Student: The target is the dinitrogenase iron-molybdenum cofactor biosynthesis domain-containing protein from Methanomassiliicoccales.

Target sequence: MEADKPRMTLDGYYHWISVNGERYEMDVIIHRDGSVTERFEELSIPYKYGFHIPLSEAELDFLKQEKPKKVIIGCGYKGMMDLTLGAKEFMKSFDYVAKTTQDAIQIINEGKEQDFVAIMHVKC

Starting minibinder: GAEEYSPENGVIKVNGKIIPFSKTKLKELKKDPKKKRIIASVYGDEISEKEFKEIIEKAVKEAGVKAKVKIEKHLALLKAIIEKEN

Predicted structure:
């Protein structure tokens, strides 16, 4: 694979993420085909502790349909979004990384793997 | 018909399947002048484009939100963009 093939270009800062020049001011899923939709965090509300809504296994079932080669999880610009124990167990079936959202953006921009789904938290 | 998964977040179900859309998101869209849109998705083998649009338009109308609803197809994914009108 040559470095001149098209890649996604992301940018972001606290409260937003830009994907190929389009800004999103909420948590997003970047799907395997490159389309971007809002993270459906409501499924994780039952797993809330204190004021923190984690990423729970209830949000992850769509990955069984998409079957990406890699899953990239941006855990917020300060890395404060946790995965529940059930989410960590679910993700054992996938090649995944969970990083700060800035690091996740850098991984995607480096473009070493184009077959991915990303879940990107844009707050802390 | 549509069912709520959790009363406090207003999650919508159809035929036992969760539609990735909530009445809570609509209330936030209505109340917050800084919030401009909701971007939801579903797989096209789970409901038809027509059904998806009808469910969303009904929920938007019931919430009293003045919004434009557009459905886009992306391979197997149906993407709904609900954009608040001025």
């Amino acid at each position: 694979m040559e470095a001149d093939k098209p890649r996604m270009t992301l940018d972001g800062y606290y409260h937003w993420i830009s994907v190929n020049g389009e800004r999103y001011e909420m948590d997003v899923i970047i799907h395997r085909d490159g389309s971007v939709t809002e993270r459906f965090e409501e499924l994780s509300i039952p797993y809330k502790y204190g004021f923190h809504i984690p990423l729970s296994e209830a949000e992850l079932d769509f990955l069984k349909q998409e079957k990406p080669k890699k899953v990239i999880i941006g855990c917020g610009y300060k890395g404060m979004m946790d995965l529940t124990l059930g989410a960590k167990e679910f993700m054992k079936s996938f090649d995944y990384v969970a990083k700060t959202t800035q690091d996740a953006i850098q991984i995607i921009n480096e473009g070493k793997e184009q077959d991915f789904v990303a879940i990107m938290h844009v707050k802390c | 018909g549509a069912e709520e998964y959790s009363p406090e977040n207003g999650v919508i179900k159809v035929n036992g399947k969760i539609i990735p859309f909530s009445k809570t998101k609509l209330k936030e869209l209505k109340k917050d002048p800084k919030k401009k849109r909701i971007i939801a998705s579903v797989y096209g083998d789970e409901i038809s484009e027509k059904e998806f649009k009808e469910i969303i338009e009904k929920a938007v109308k019931e919430a009293g939100v003045k919004a434009k609803v557009k459905i886009e197809k992306h391979l197997a994914l149906l993407k709904a963009i609900i954009e608040k009108e001025n």

Tutor: All structures and binding effects here are computed estimates that only experiments could confirm.

Student: Does Ile18→Val/Ile38→Val/Leu75→Phe in the binder compromise binding?

Tutor: Yes, predicted binding falls sharply. Both isoleucines are strand residues that only graze the target, while loop residue Leu75 rests on target Asp33. The variant has no reliable docking position, and no single mutation can be blamed.

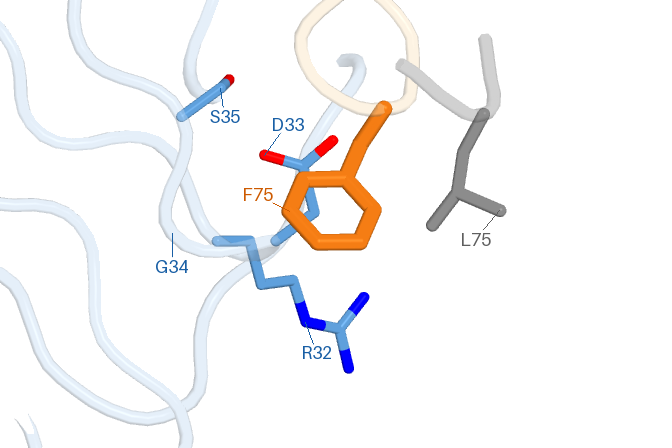
Leu75→Phe near target Asp33 and Ser35, with the old side chain gray, the new one orange and target residues blue. Each close-up shows one of several predicted models, with close polar atoms joined by dashes; the description keeps to bonds found in a majority of the models.

Student: Claim: Pro20→Val/Lys25→Asn/Asp45→Leu binds about as well as the starting design. True or false?

Tutor: False; it is predicted to bind far worse, with no clear pose. Binder Pro20 lies against target Phe40, and Asp45 has no steady contact. Helix residue Lys25 forms a salt bridge with target Glu38, which neutral asparagine cannot do, so that loss may contribute.

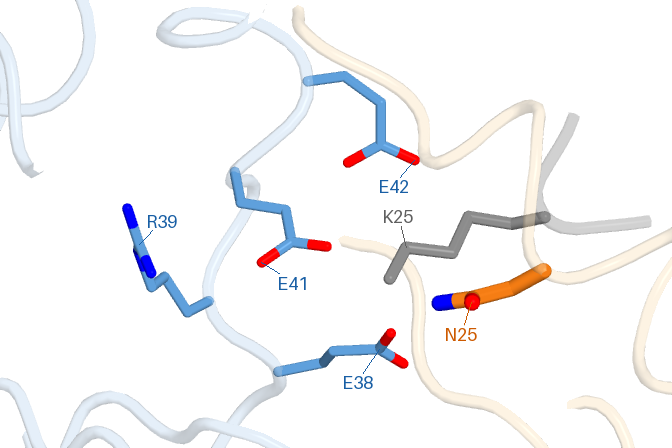
Lys25→Asn beside target Glu38 and Glu42.

Student: True or false: Phe21→Met/Arg37→Trp/Ala40→Thr strengthens binding.

Tutor: False; predicted binding gets much weaker, and the placement becomes uncertain. Binder Phe21 and Ala40 only brush the target, but Arg37 pairs with target Glu22, hydrogen-bonds to the Arg23 backbone and leans on Tyr24. Tryptophan cannot reproduce the charge pairing, though it isn't tested alone.

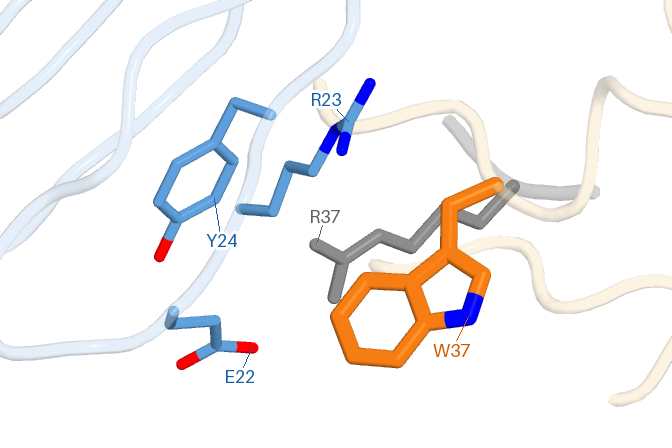
Arg37→Trp near target Glu22, Arg23 and Tyr24.

Student: Is Leu77→Tyr affinity-enhancing, affinity-reducing or neutral?

Tutor: Affinity-reducing, by prediction. The leucine sits on a binder strand against target His31. With the larger tyrosine no dependable pose emerges, so contacts cannot show why.

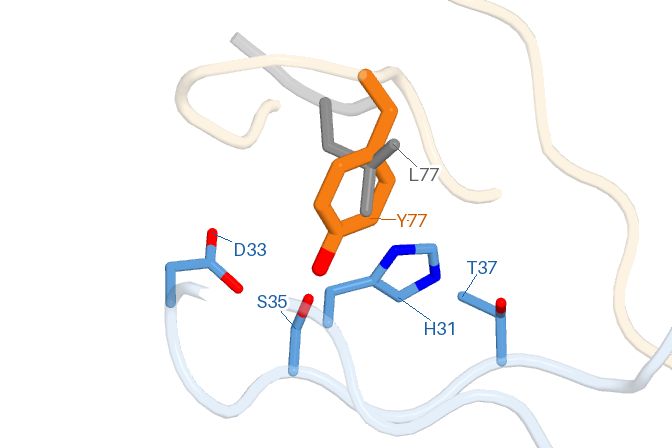
Leu77→Tyr near target His31, Asp33 and Ser35.

Student: Tell me if Ser41→Gln compromises binding.

Tutor: Yes, severely, in the prediction. This small strand residue nestles against target Thr37. Glutamine is longer and also polar, but the variant's docking is too uncertain to explain the drop. The starting design remains the best design so far.

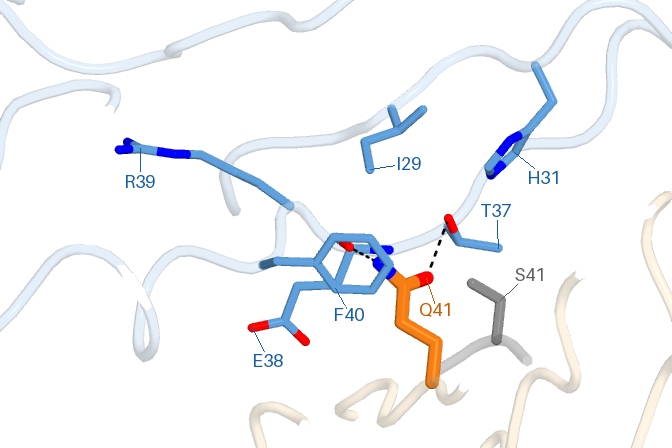
Ser41→Gln near target Ile29, His31 and Thr37.

Student: Claim: Lys23→Leu/Ser41→Gln/Leu77→Tyr and the best design so far bind about equally. True or false?

Tutor: False; the variant is predicted to bind better, and all three mutations carry forward. Gln41 still rests on target Thr37 and now hydrogen-bonds to it. Tyr77 stays against target His31 and adds a hydrogen bond to Asp33. Binder Tyr43 also gains contact with that histidine, while Lys25 loses its salt bridge to target Glu38.

Helix position 23 has no steady contact before or after. Since the other two mutations each hurt alone, they seem to need each other, Leu23, or both.

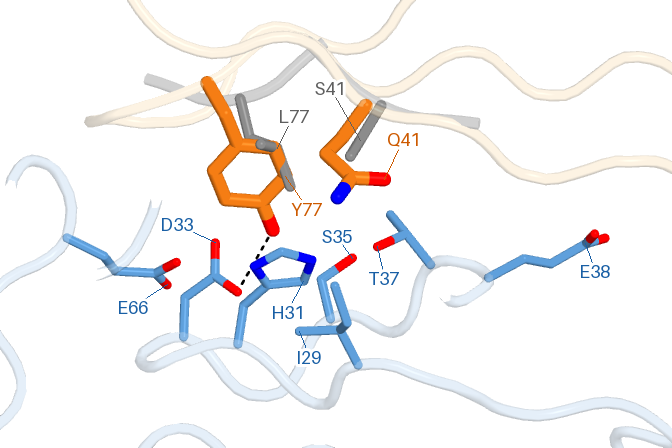
Leu77→Tyr and Ser41→Gln near target His31, Asp33 and Thr37.

Student: True or false: Asn15→Lys/Ile38→Leu/Ile39→Asn strengthens binding.

Tutor: False; computed binding is much weaker, without a settled pose. Binder Asn15 makes no lasting contact, and Ile38 hardly any. Strand residue Ile39 lies on target Tyr24 and Thr37 and pairs its backbone with Glu38. Asparagine offers less nonpolar surface, but its effect can't be separated from the others.

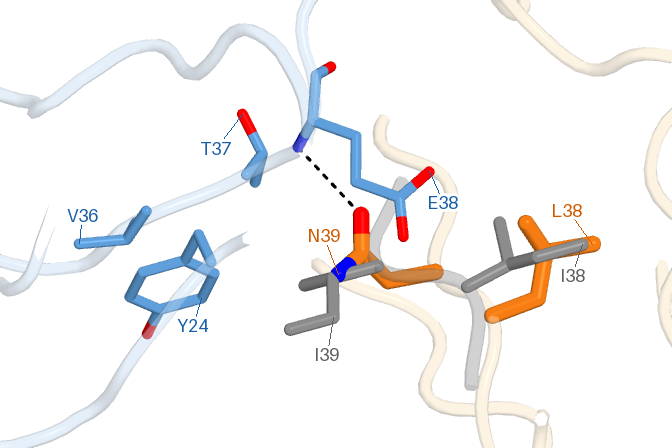
Ile39→Asn and Ile38→Leu near target Tyr24, Thr37 and Glu38.

Student: Classify Pro20→Lys as affinity-enhancing, affinity-reducing or neutral.

Tutor: It is predicted to be affinity-reducing. Lysine keeps proline's contact with target Phe40 but finds no charged partner. Binder Lys25 regains its salt bridge to target Glu38, yet Ser22, Tyr43 and Gly44 lose contacts with target Phe40, His31 and Gln65, respectively. Those losses may outweigh the gains.

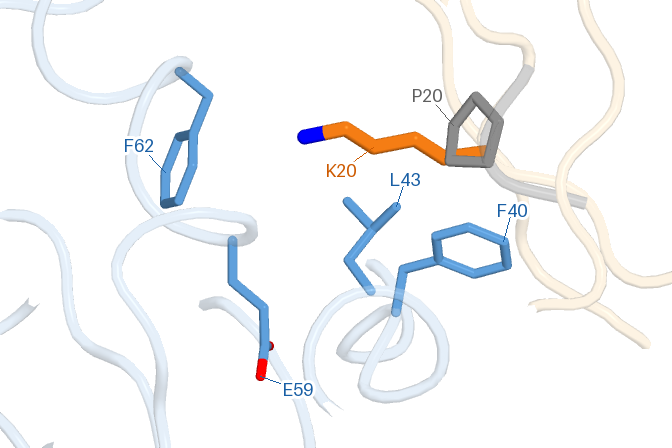
Pro20→Lys near target Phe40 and Leu43.

Student: Does Ile38→Leu/Ile39→Asn/His74→Arg compromise binding?

Tutor: Yes, heavily, according to the prediction, which finds no convincing pose. Binder His74 hydrogen-bonds to target Asp33, a partner that could suit arginine too. Suspicion falls on the strand pair at 38 and 39, which also featured in an earlier drop.

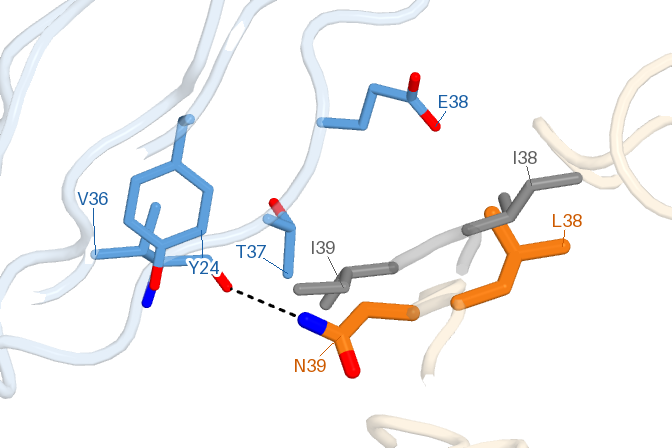
Ile39→Asn and Ile38→Leu beside target Tyr24, Val36 and Glu38.

Student: Claim: Gln41→Ile/Tyr43→Phe/Gly44→Leu binds about as well as the best design so far. True or false?

Tutor: False; it is expected to bind far worse, and its position is unresolved. Isoleucine cannot make Gln41's hydrogen bond to target Thr37. Phenylalanine lacks the hydroxyl for Tyr43's bonds to target His31 and Glu66. Leucine may also restrict the loop where Gly44's backbone meets target Gln65. Any of these could matter.

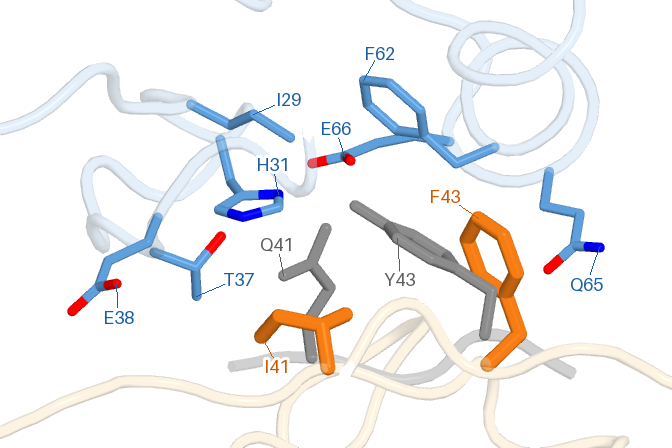
Tyr43→Phe and Gln41→Ile near target His31, Thr37, Phe62 and Glu66.

Student: True or false: Asn9→His/Gln41→His/Tyr77→Thr strengthens binding.

Tutor: False; predicted binding weakens greatly, leaving no trustworthy pose. Binder Asn9 only skims the target. Histidine may not reach target Thr37 as glutamine does, and threonine is probably too short to span target His31 and Asp33 like tyrosine.

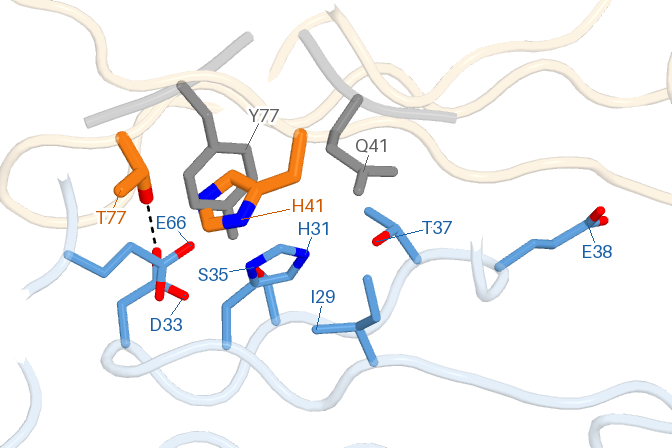
Gln41→His and Tyr77→Thr near target His31, Asp33 and Thr37.

Student: Is Phe21→Val/Ile39→His/His74→Arg affinity-enhancing, affinity-reducing or neutral?

Tutor: Strongly affinity-reducing, as modelled. Yet Val21 grazes target Phe40 as before, His39 keeps isoleucine's contacts, and Arg74 turns a hydrogen bond with target Asp33 into a salt bridge. Binder Arg37 loses its pairing with target Glu22, but the contacts hardly explain so large a drop.

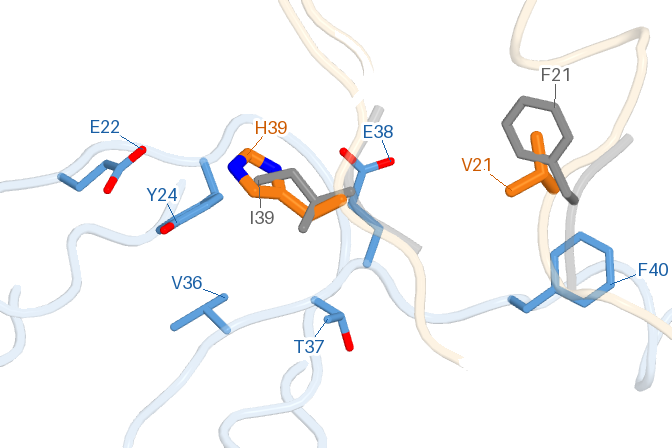
Ile39→His and Phe21→Val near target Tyr24, Thr37 and Phe40.

Student: Tell me if Phe21→Tyr/Gln41→Asp/Lys79→Pro compromises binding.

Tutor: Yes, predicted binding drops steeply, with no well-defined pose. Binder Phe21 is peripheral, but Lys79 hydrogen-bonds to target Ser35 and the Val36 backbone. Proline has no such donor and suits strands poorly. Aspartate at 41 is shorter than glutamine and might be repelled by target Glu38.

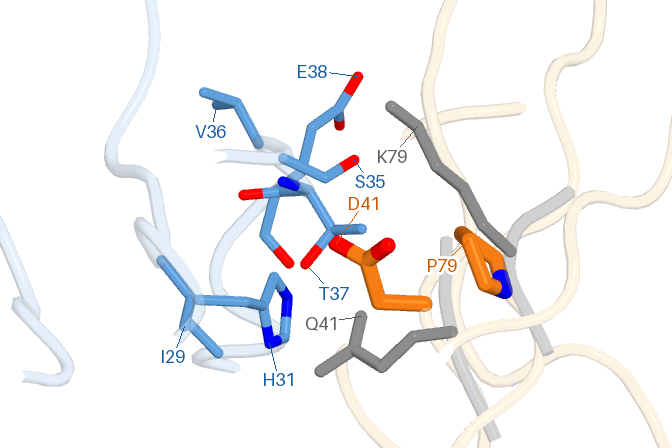
Gln41→Asp and Lys79→Pro near target Ser35, Val36, Thr37 and Glu38.

Student: Claim: Arg37→Lys/Gln41→Glu/Lys79→Arg and the best design so far bind about equally. True or false?

Tutor: False; the variant is predicted to bind much worse and cannot be placed reliably. Positions 37 and 79 stay positive, but their new shapes may fit target Glu22 and Ser35 less well. Glutamate keeps Gln41's length but adds negative charge near target Glu38. Even conservative swaps can add up badly.

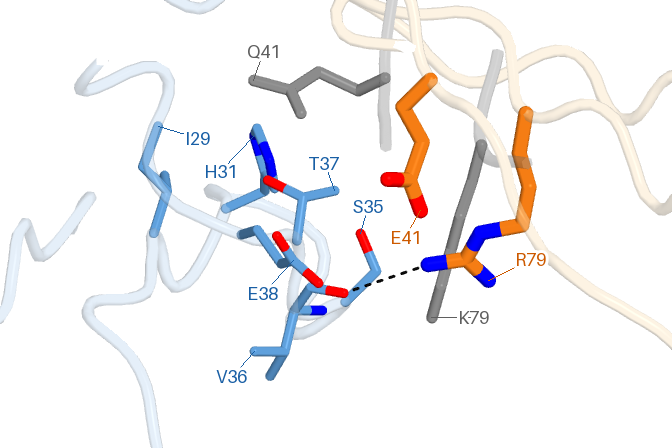
Gln41→Glu and Lys79→Arg near target Ser35, Thr37 and Glu38.

Student: True or false: Glu3→Ile strengthens binding.

Tutor: True, predicted binding improves, and the mutation is kept. Neither side chain steadily touches the target, so the effect is presumably indirect; isoleucine may stabilize the binder's first strand. Elsewhere, Ala76 settles against target Glu66, Tyr77 shifts its hydrogen bond from target Asp33 to Ser35 and meets Thr37, and Lys79 lets go of target Ser35.

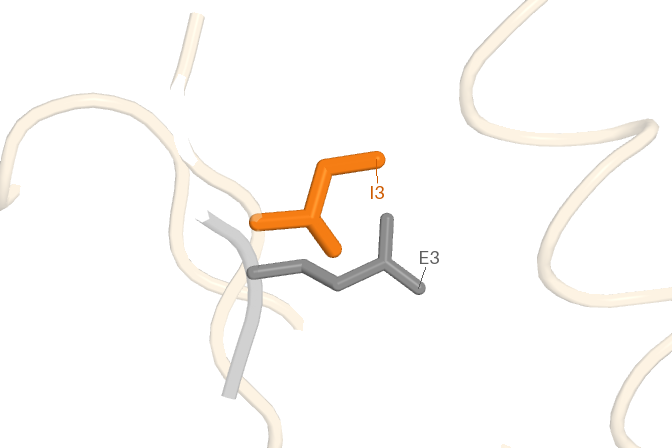
Glu3→Ile, with no target residue close enough to draw.

Student: Classify Pro20→Lys/Ile38→Leu/Leu75→Pro as affinity-enhancing, affinity-reducing or neutral.

Tutor: Markedly affinity-reducing, by prediction. Lys20 stays on target Phe40, while Leu38 and Pro75 only brush the target. Binder Val11 and Ser22 come off that phenylalanine, and Ile39 loses its backbone pairing with target Glu38, which may contribute.

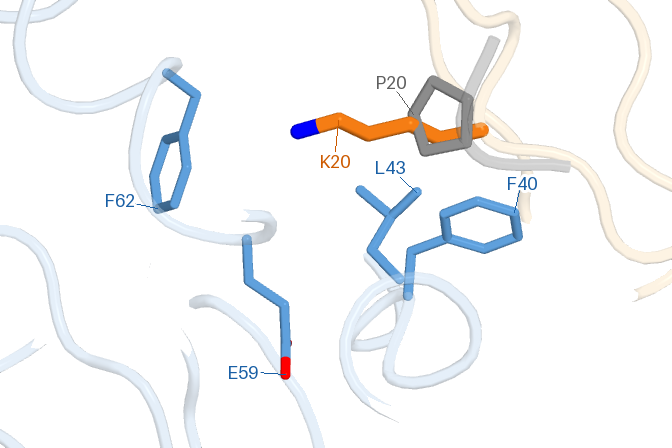
Pro20→Lys beside target Phe40 and Leu43.

Student: Does Ile38→Leu/Glu54→Lys/Leu75→Pro compromise binding?

Tutor: Yes, the predicted loss is large. Helix position 54 stays clear of the target, Leu38 grazes target Glu38 as isoleucine does, and Pro75 just reaches target Asp33. These contacts don't explain it. The changes at 38 and 75, shared with the previous step, might strain the binder's fold.

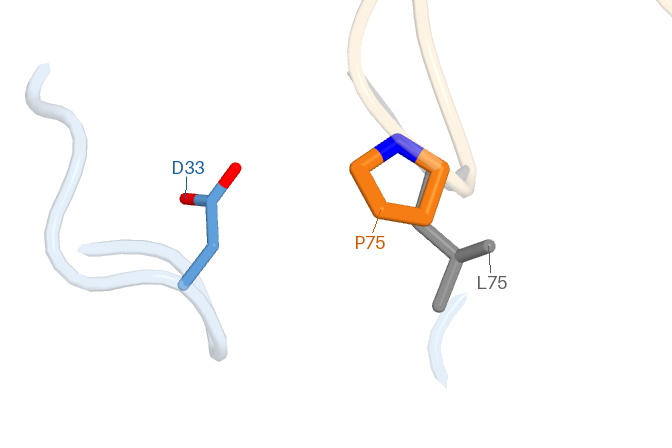
Leu75→Pro near target Asp33.

Student: Claim: Pro20→Lys/Ile39→Asn/Glu54→Lys and the best design so far bind about equally. True or false?

Tutor: False; the variant is predicted to bind better, and all three mutations are kept. The binder shifts on the target. Lys20 still lies on target Phe40 but now forms salt bridges with Glu38 and Glu42. Binder Ile18 also settles on that phenylalanine, and Lys25 switches its salt bridge from target Glu42 to Glu38. Asn39 gives up isoleucine's packing and backbone bonds, and Lys54 has no steady contact.

Lys20 hurt on its own, so the shift may be what lets its charge pay off. Asn39, previously always paired with Leu38, is evidently acceptable here. No mutation earns the credit alone.

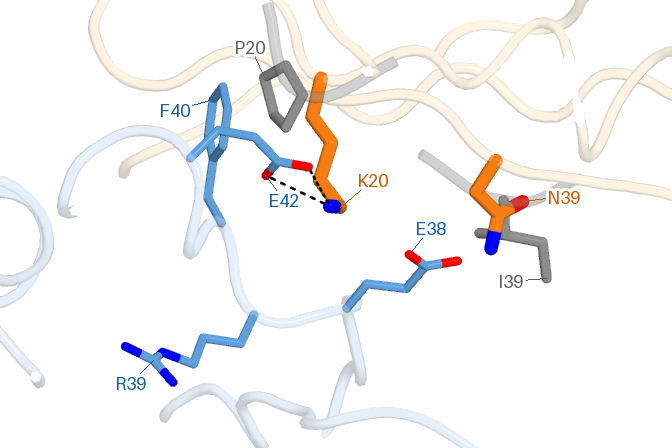
Pro20→Lys and Ile39→Asn near target Glu38, Phe40 and Glu42, with the old binder overlaid on the new pose.

Student: Which design is best overall?

Tutor: That last one, which carries Glu3→Ile/Pro20→Lys/Lys23→Leu/Ile39→Asn/Ser41→Gln/Glu54→Lys/Leu77→Tyr. It is predicted to bind far better than the start, with a confidently modelled interface.

Final sequence: GAIEYSPENGVIKVNGKIIKFSLTKLKELKKDPKKKRINAQVYGDEISEKEFKKIIEKAVKEAGVKAKVKIEKHLAYLKAIIEKEN

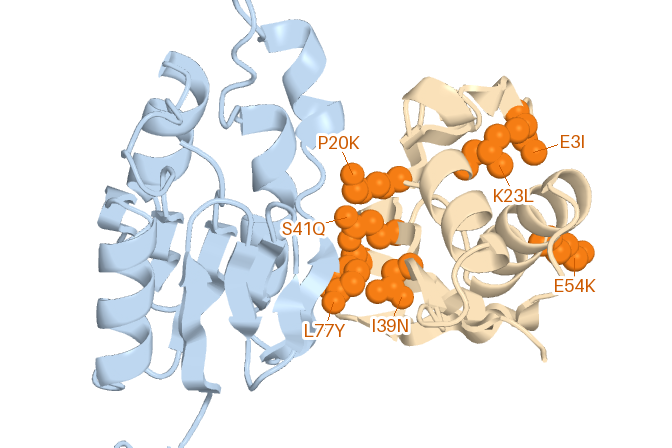
The final complex, with the target pale blue, the binder pale orange and side chains that differ from the start as orange spheres.

Student: What does this target want from a binder?

Tutor: The predictions favor lysines at binder positions 20 and 25, facing the target's acidic Glu38 and Glu42. They favor nonpolar or aromatic side chains, Ile18 and Tyr43, over target Phe40 and Leu43, with Tyr43 and small Ala76 against target Phe62.

Along the target's stretch from His31 to Glu38, they favor side chains that hydrogen-bond: Gln41 to target Thr37, Tyr77 to target Ser35 with its ring on His31, His74 to target Asp33, and Lys79 to the backbone of target Val36. Away from the interface, isoleucine is favored at binder position 3.

The predictions argue against replacing binder Gln41 once it is established, or altering Ile38, Leu75 or Lys79, although those changes only ever come in groups. They also caution against judging mutations singly, since Lys20, Gln41 and Tyr77 each lower predicted binding alone, yet all belong to the best design.